# Editing a helical minibinder against RutC

A phenylalanine on one of the target's helices, with a second phenylalanine a turn away and acidic residues close by, was the landmark of the site studied here. The target was the putative aminoacrylate peracid reductase RutC from Alphaproteobacteria, or possibly one domain of it, and the binder was a 71-residue minibinder. However plausible they look, the structures and binding effects below were all computed, not measured.

Target sequence: MDRTIIDVPVISAGLRRIGAPVSALVRSGGMLYTCGMPPIDLNSGEIVRGDITTQARAALEALAFALDFGGSSLSQTVKATVYLADNAFAAAMNAVYRDYFPDGFPARTCVAINTWPDFAIEIECIAPVLRPVDRAPDGTVQI

Starting binder sequence: LEEEISIGEDLFAEIEGLMKITKNQKHKAKYRELAAEFERLKNSPQATSQDFKDVLSAARLLNFLTRKSLQ

Here is the predicted structure of the unmutated complex.
């Protein structure tokens, strides 16, 4: 079973720029696997600062784009993992999170960890590929 | 290259429709930049498949962001 590393606009370039040893999105076996997605502004590629509500939105928006680009959608997520810098953020994060899954929640793990100096959340998602495997998400791979 | 051009024409037509609705000036400016680059590539004998893939990937992001801003 082969895997495909997908170069996601803005996000993958940002990871390369900082030398992070991580791929934004990998496809294997009909499934997409995202990295732990930080709160990235898709317009600028910079980390979004602010309260947990602002950061959770940015992370979820970045995930939504990455999964759409990869041939899926955020709503089709089967497993989400949320990493928080402080367990006290969970209630506010959940309030934002539920808005992104209006048709039912994926399986989820949410944990508090002692990590990042610059932001308070990462979220990773696993979702099925919904568009044909012989085509790039942007329709250009067939050449 | 013909497939990338056809895909690009459909994609840019879709985004152009959004530009008539959106009030987001940064999205409009980005649209003009990408559309001009797409046209330049279509007229360049030096254009590669990768050149088209790059502009189309950026256009896919713009499409996504503009649609989200209109929700």
């Amino acid at each position: 079973m082969d895997r495909t590393i997908i170069d996601v606009p803005v996000i993958s370039a940002g990871l390369r720029r900082i030398g992070a040893p991580v791929s934004a999105l990998v496809r294997s076996g009909g499934m997409l696997y995202t990295c732990g997605m930080p709160p990235i502004d898709l317009n600028s590629g910079e980390i979004v600062r602010g309260d947990i509500t602002t950061q959770a939105r940015a992370a979820l928006e970045a995930l939504a784009f990455a999964l759409d680009f990869g041939g899926s959608s955020l709503s089709q997520t089967v497993k989400a993992t949320v990493y928080l810098a402080d367990n006290a953020f969970a209630a506010a994060m959940n309030a934002v999170y539920r808005d992104y899954f209006p048709d039912g929640f994926p399986a989820r793990t949410c944990v508090a960890i002692n990590t990042w100096p610059d932001f308070a959340i990462e979220i990773e998602c696993i979702a099925p590929v919904l568009r044909p495997v012989d085509r790039a998400p942007d329709g250009t791979v067939q050449i | 290259l013909e497939e990338e051009i056809s895909i690009g024409e459909d994609l840019f037509a879709e985004i152009e429709g959004l530009m008539k609705i959106t009030k987001n000036q940064k999205h409009k400016a980005k649209y003009r930049e990408l559309a001009a680059e797409f046209e330049r590539l279509k007229n360049s004998p030096q254009a590669t498949s990768q050149d088209f893939k790059d502009v189309l990937s950026a256009a896919r992001l713009l499409n996504f962001l503009t649609r989200k801003s209109l929700q």

Each trial applied its edits to the template, meaning the best design up to that point, and was judged against it.

## Trial 1: K68I

K68I replaced a lysine on binder helix 3 with a branched hydrocarbon side chain. The starting design could not be placed reliably on the target, so the lysine had no assignable partners. When the edit was modeled, the complex was destabilized. The variant's position was also uncertain, leaving no contacts to explain the result. The lysine's charge may have been useful, and it was retained.

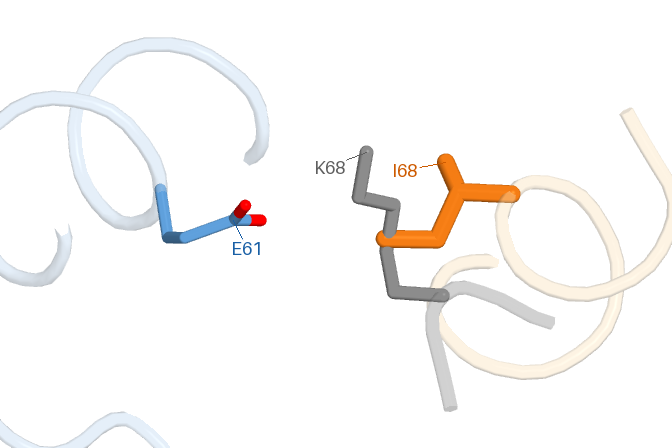
Binder edit K68I beside target E61, with the old side chain in gray, the new one in orange and the target residue in blue. In every panel, a dashed line is a polar contact in that particular model; the description keeps to bonds found in a majority of the models.

## Trial 2: L61E

L61E put a negative charge on helix 3, in place of a leucine whose contacts were likewise unknown. The variant's predicted affinity was lower than the template's. No dependable binding mode emerged. If this position faced a nonpolar surface, stripping water from a carboxylate would have been costly.

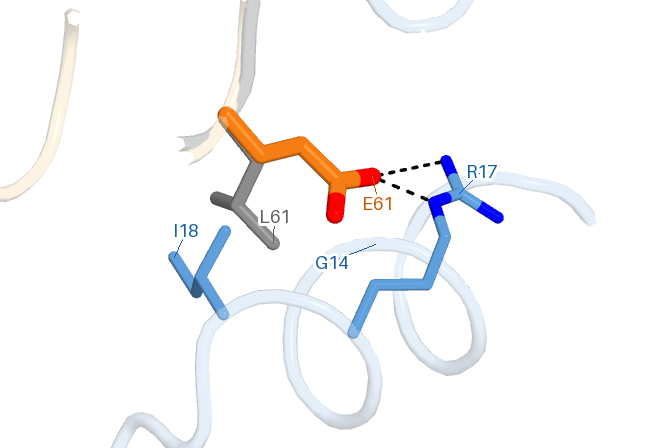
Binder edit L61E with target G14, R17 and I18, the old binder overlaid on the new pose.

## Trial 3: H27Q and F64T

H27Q exchanged one polar residue for another on helix 2, while F64T replaced an aromatic ring on helix 3 with a small polar side chain. Neither original residue had contacts that could be trusted. Binding-wise, the variant was predicted to be impaired. Its placement remained unresolved, and the effects of the two edits could not be separated.

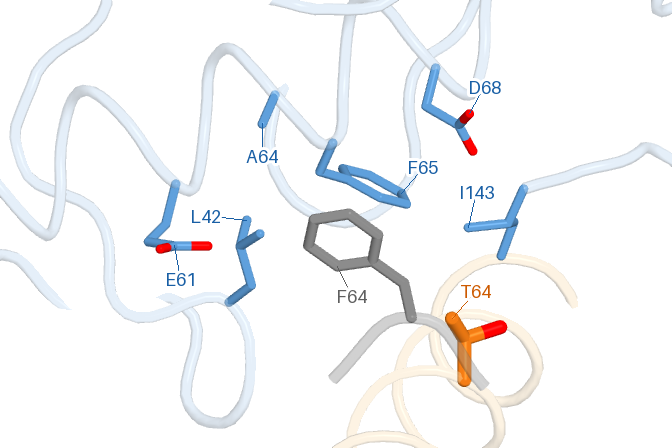
Binder edit F64T with target L42, E61, A64, F65, D68 and I143.

## Trial 4: S49Y

S49Y introduced a tyrosine near the beginning of helix 3, where the serine had no known partner. Against the template, still the starting design, the computed binding outcome was a large gain, and S49Y was carried forward.

The binder now took a well-defined position, yet its Y49 made no consistent contact with the target, so direct contacts did not explain the gain. An indirect effect on how helix 3 was formed or presented was one possibility.

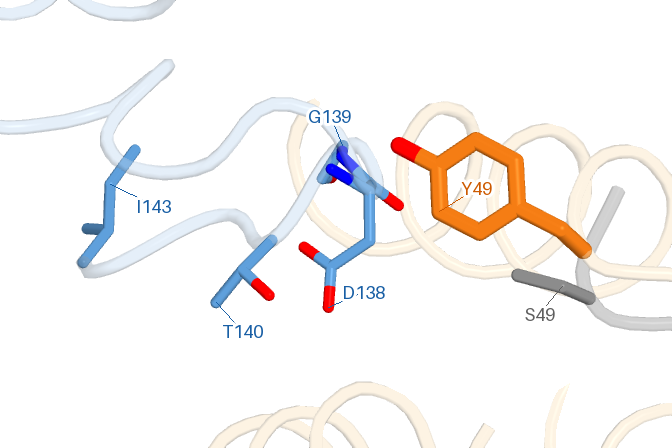
Binder edit S49Y with target D138, G139, T140 and I143.

## Trial 5: Y49K and F64L

Y49K and F64L replaced two aromatic residues on helix 3. Binder Y49 had no lasting partner on the target, whereas binder F64 lay against target L42, A64, F65 and D68. When the pair was modeled, the complex was strongly destabilized. The binder no longer had a reliable placement. Leucine may have covered that patch less well than a flat ring, but losing the tyrosine could also have been responsible.

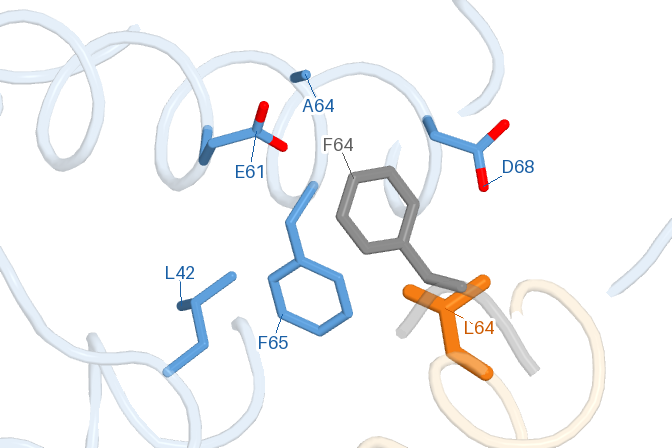
Binder edit F64L with target L42, E61, A64, F65 and D68.

## Trial 6: E3H and I7V

E3H removed a negative charge from helix 1, and I7V shortened a side chain one turn along. Neither original residue consistently touched the target. The variant's predicted affinity seemed about the same as the template's. Binder H3 rested against target R135, while V7 found no regular partner. The added contact was probably too peripheral to matter, and neither edit was kept.

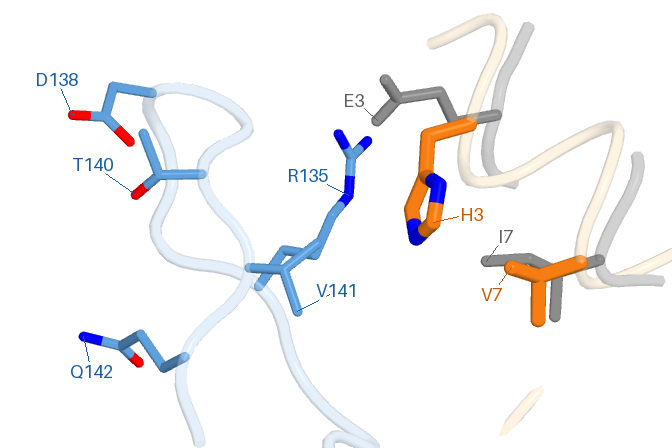
Binder edits E3H and I7V with target R135, D138, T140, V141 and Q142.

## Trial 7: L61V

L61V shortened a helix 3 leucine that had touched target P9 and F65. In terms of predicted binding, the variant was improved, and it became the template.

Binder V61 sat against target L42 and F65, and the binder shifted. Its R60 reached target P9, and its K53 formed a salt bridge with target D7 while also approaching the like charge of target R16. Contacts from binder S57 to target F69 and from binder L65 to target L42 disappeared. The compact valine plausibly let the helix settle more favorably while keeping this spot nonpolar.

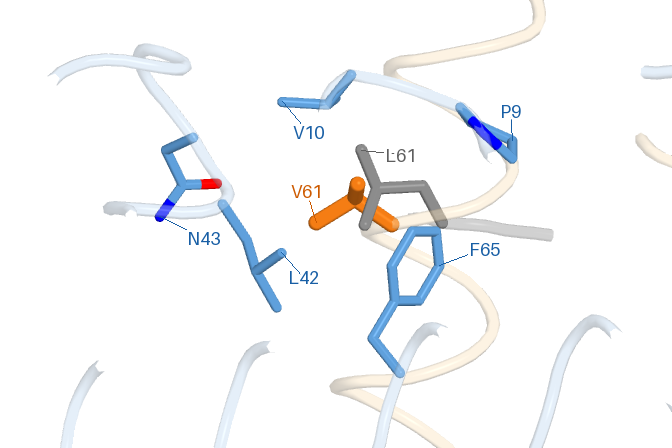
Binder edit L61V with target P9, V10, L42, N43 and F65.

## Trial 8: V61I and F64N

V61I added a carbon to the side chain lying against target L42 and F65. F64N put a polar amide in place of the ring covering target L42, A64, F65 and D68. The modeled binding outcome, relative to the template, was a large loss. No trustworthy arrangement remained. Asparagine seemed a poor match for a largely nonpolar patch, although the isoleucine's share could not be determined.

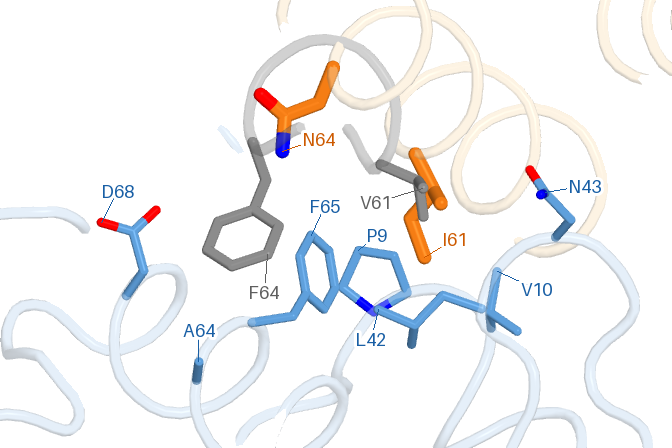
Binder edits V61I and F64N with target P9, V10, L42, N43, A64, F65 and D68.

## Trial 9: L56M and S57Y

L56M and S57Y changed neighbors on helix 3. Binder L56 had only grazed target I143, and binder S57 had touched target P9. Modeling the two edits gave a greatly destabilized complex.

Binder M56 leaned on target I143, while Y57 met target P9 and I143 and hydrogen-bonded to the backbone of target D7. Binder R60, however, lost its contact with target P9. The bulky tyrosine may have crowded that loop, though neither edit was tested alone. New contacts did not guarantee a better prediction.

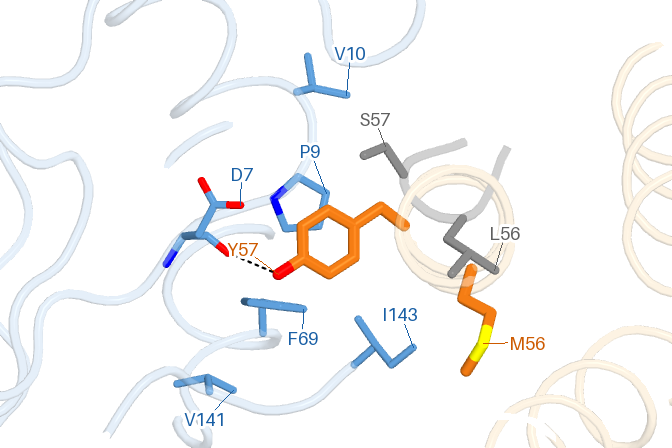
Binder edits S57Y and L56M with target D7, P9, V10, F69, V141 and I143.

## Trial 10: I7R and V61W

I7R placed a charge on helix 1, where the isoleucine had by now come to brush target I143. V61W put a double ring where valine had met target L42 and F65. The variant's expected affinity was far lower than the template's. Its position on the target could not be established. Tryptophan was probably too large for a spot where valine had outperformed leucine, but the arginine may have contributed.

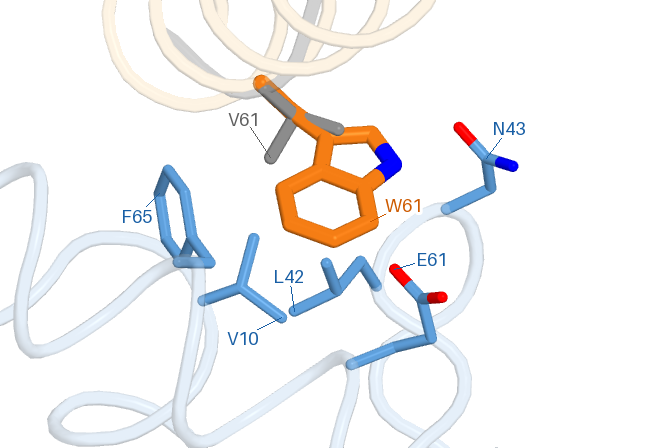
Binder edit V61W, overlaid on the earlier design's pose, with target V10, L42, N43, E61 and F65.

## Trial 11: V61S

V61S exchanged the same valine, seated against target L42 and F65, for a smaller residue bearing a hydroxyl. Binding-wise, the variant was computed to be severely impaired. The binder again lacked a definite placement. This single edit suggested that smallness alone was insufficient, and that position 61 needed enough hydrocarbon surface to meet the target's leucine and phenylalanine.

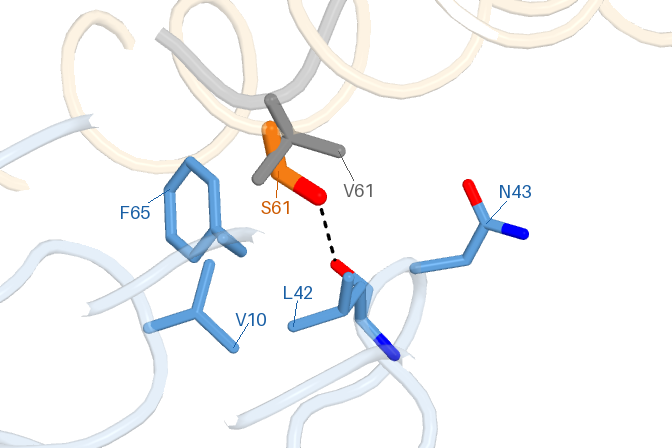
Binder edit V61S with target V10, L42, N43 and F65.

## Trial 12: R67M

R67M substituted a long neutral side chain for a helix 3 arginine that had formed a salt bridge with target D68. With the template as the point of comparison, the predicted binding outcome was a loss. Binder M67 found no stable partner, the binder moved, and its R60 came away from target F65. The charge pair had probably both attracted the target and helped hold the helix in register.

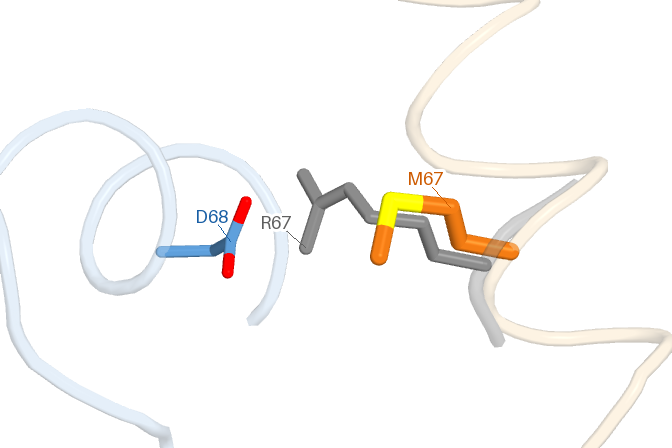
Binder edit R67M with target D68.

## Trial 13: S57Y and F64Q

S57Y enlarged the serine next to target P9, and F64Q put a flexible amide in place of the ring on target L42, A64, F65 and D68. When these edits were modeled, the complex was sharply destabilized. The arrangement was too uncertain to yield contacts. Crowding at binder position 57, lost nonpolar surface at 64, or both would have been consistent with the earlier trials.

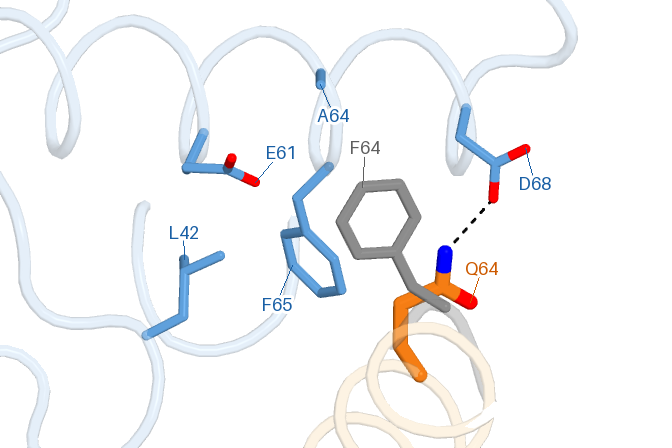
Binder edit F64Q with target L42, E61, A64, F65 and D68.

## Trial 14: S57A and R60Y

S57A removed the hydroxyl from the serine touching target P9. R60Y replaced a helix 3 arginine that had stretched across target P9, F65 and F69 and formed a salt bridge with target D134. The variant's predicted affinity was higher than the template's, and both edits were carried forward.

The binder shifted, with A57 still against target P9. Y60 kept the contacts to target P9, F65 and F69, and traded the salt bridge for a hydrogen bond to the backbone of target P137. An aromatic ring plausibly suited this ring-rich surface better than arginine, while alanine was small, nonpolar and helix-favoring. The credit belonged to the pair.

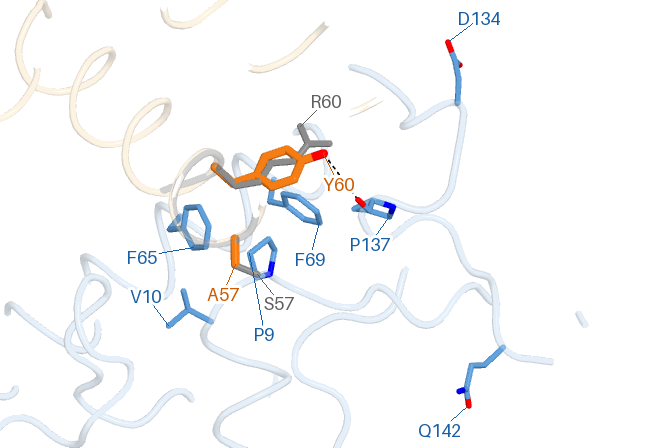
Binder edits R60Y and S57A with target P9, V10, F65, F69, D134, P137 and Q142.

## Trial 15: Y49H

Y49H put a smaller aromatic ring in place of the tyrosine, which still had no persistent target contact. In predicted binding, the variant was essentially unchanged, and the template kept Y49. Binder H49 had no regular partner either. The binder moved and its K53 drew away from target R16, with no net benefit. Histidine may have filled the same indirect role as tyrosine.

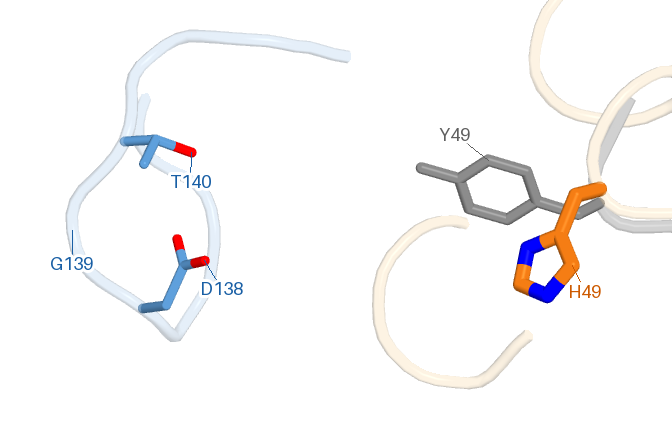
Binder edit Y49H with target D138, G139 and T140.

## Trial 16: F64M

F64M placed a flexible nonpolar chain where the ring had covered target L42, A64, F65 and D68. Compared with the template, the computed binding outcome was a large loss. The variant had no credible docked position. As the only edit made alone at position 64, it suggested that hydrophobicity was not enough, and that phenylalanine's broad, rigid face mattered.

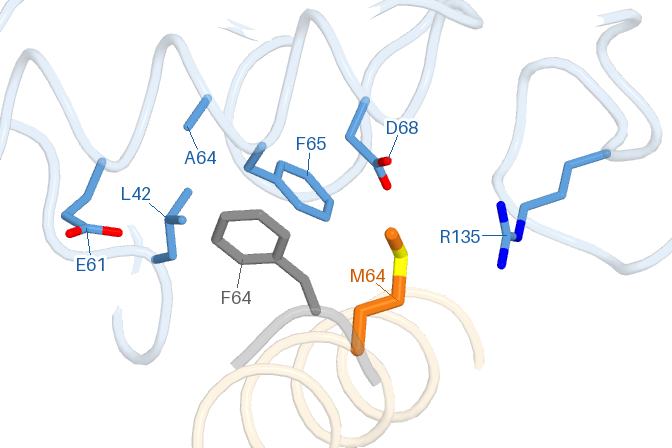
Binder edit F64M with target L42, E61, A64, F65, D68 and R135.

## The best design and what the target favored

The best design came from trial 14. It carried S49Y, S57A, R60Y and L61V, had a confidently modeled interface, and was predicted to bind far better than the start.

Final binder sequence: LEEEISIGEDLFAEIEGLMKITKNQKHKAKYRELAAEFERLKNSPQATYQDFKDVLAAAYVLNFLTRKSLQ

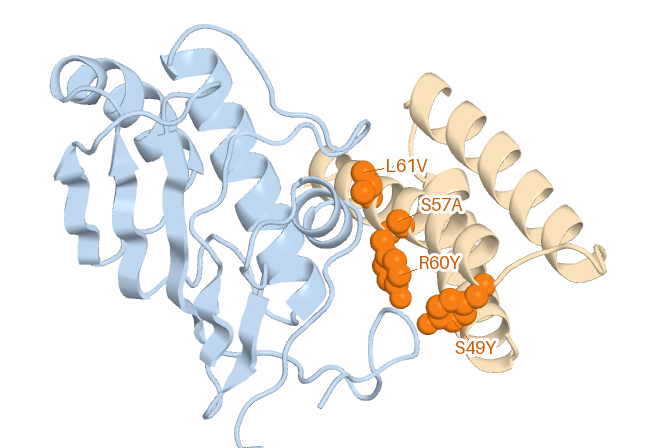
The whole final complex, with the target in pale blue, the binder in pale orange and the side chains that differ from the start as orange spheres.

The predictions favored one face of binder helix 3 laid across target F65 and the surrounding P9, L42, A64 and F69. On the binder, they favored phenylalanine at 64, a compact nonpolar valine at 61, and alanine at 57 together with tyrosine at 60. Positive residues complemented the site's acidic edge, with binder R67 pairing with target D68 and binder K68 with target E61. Tyrosine or histidine served at binder position 49, for reasons the contacts did not reveal.

The predictions argued against polar or charged residues at binder position 61, giving up the ring at 64, and removing the charge at 67 or 68. Bulky rings at 57 and 61 also looked worth avoiding, although that evidence came only from paired edits.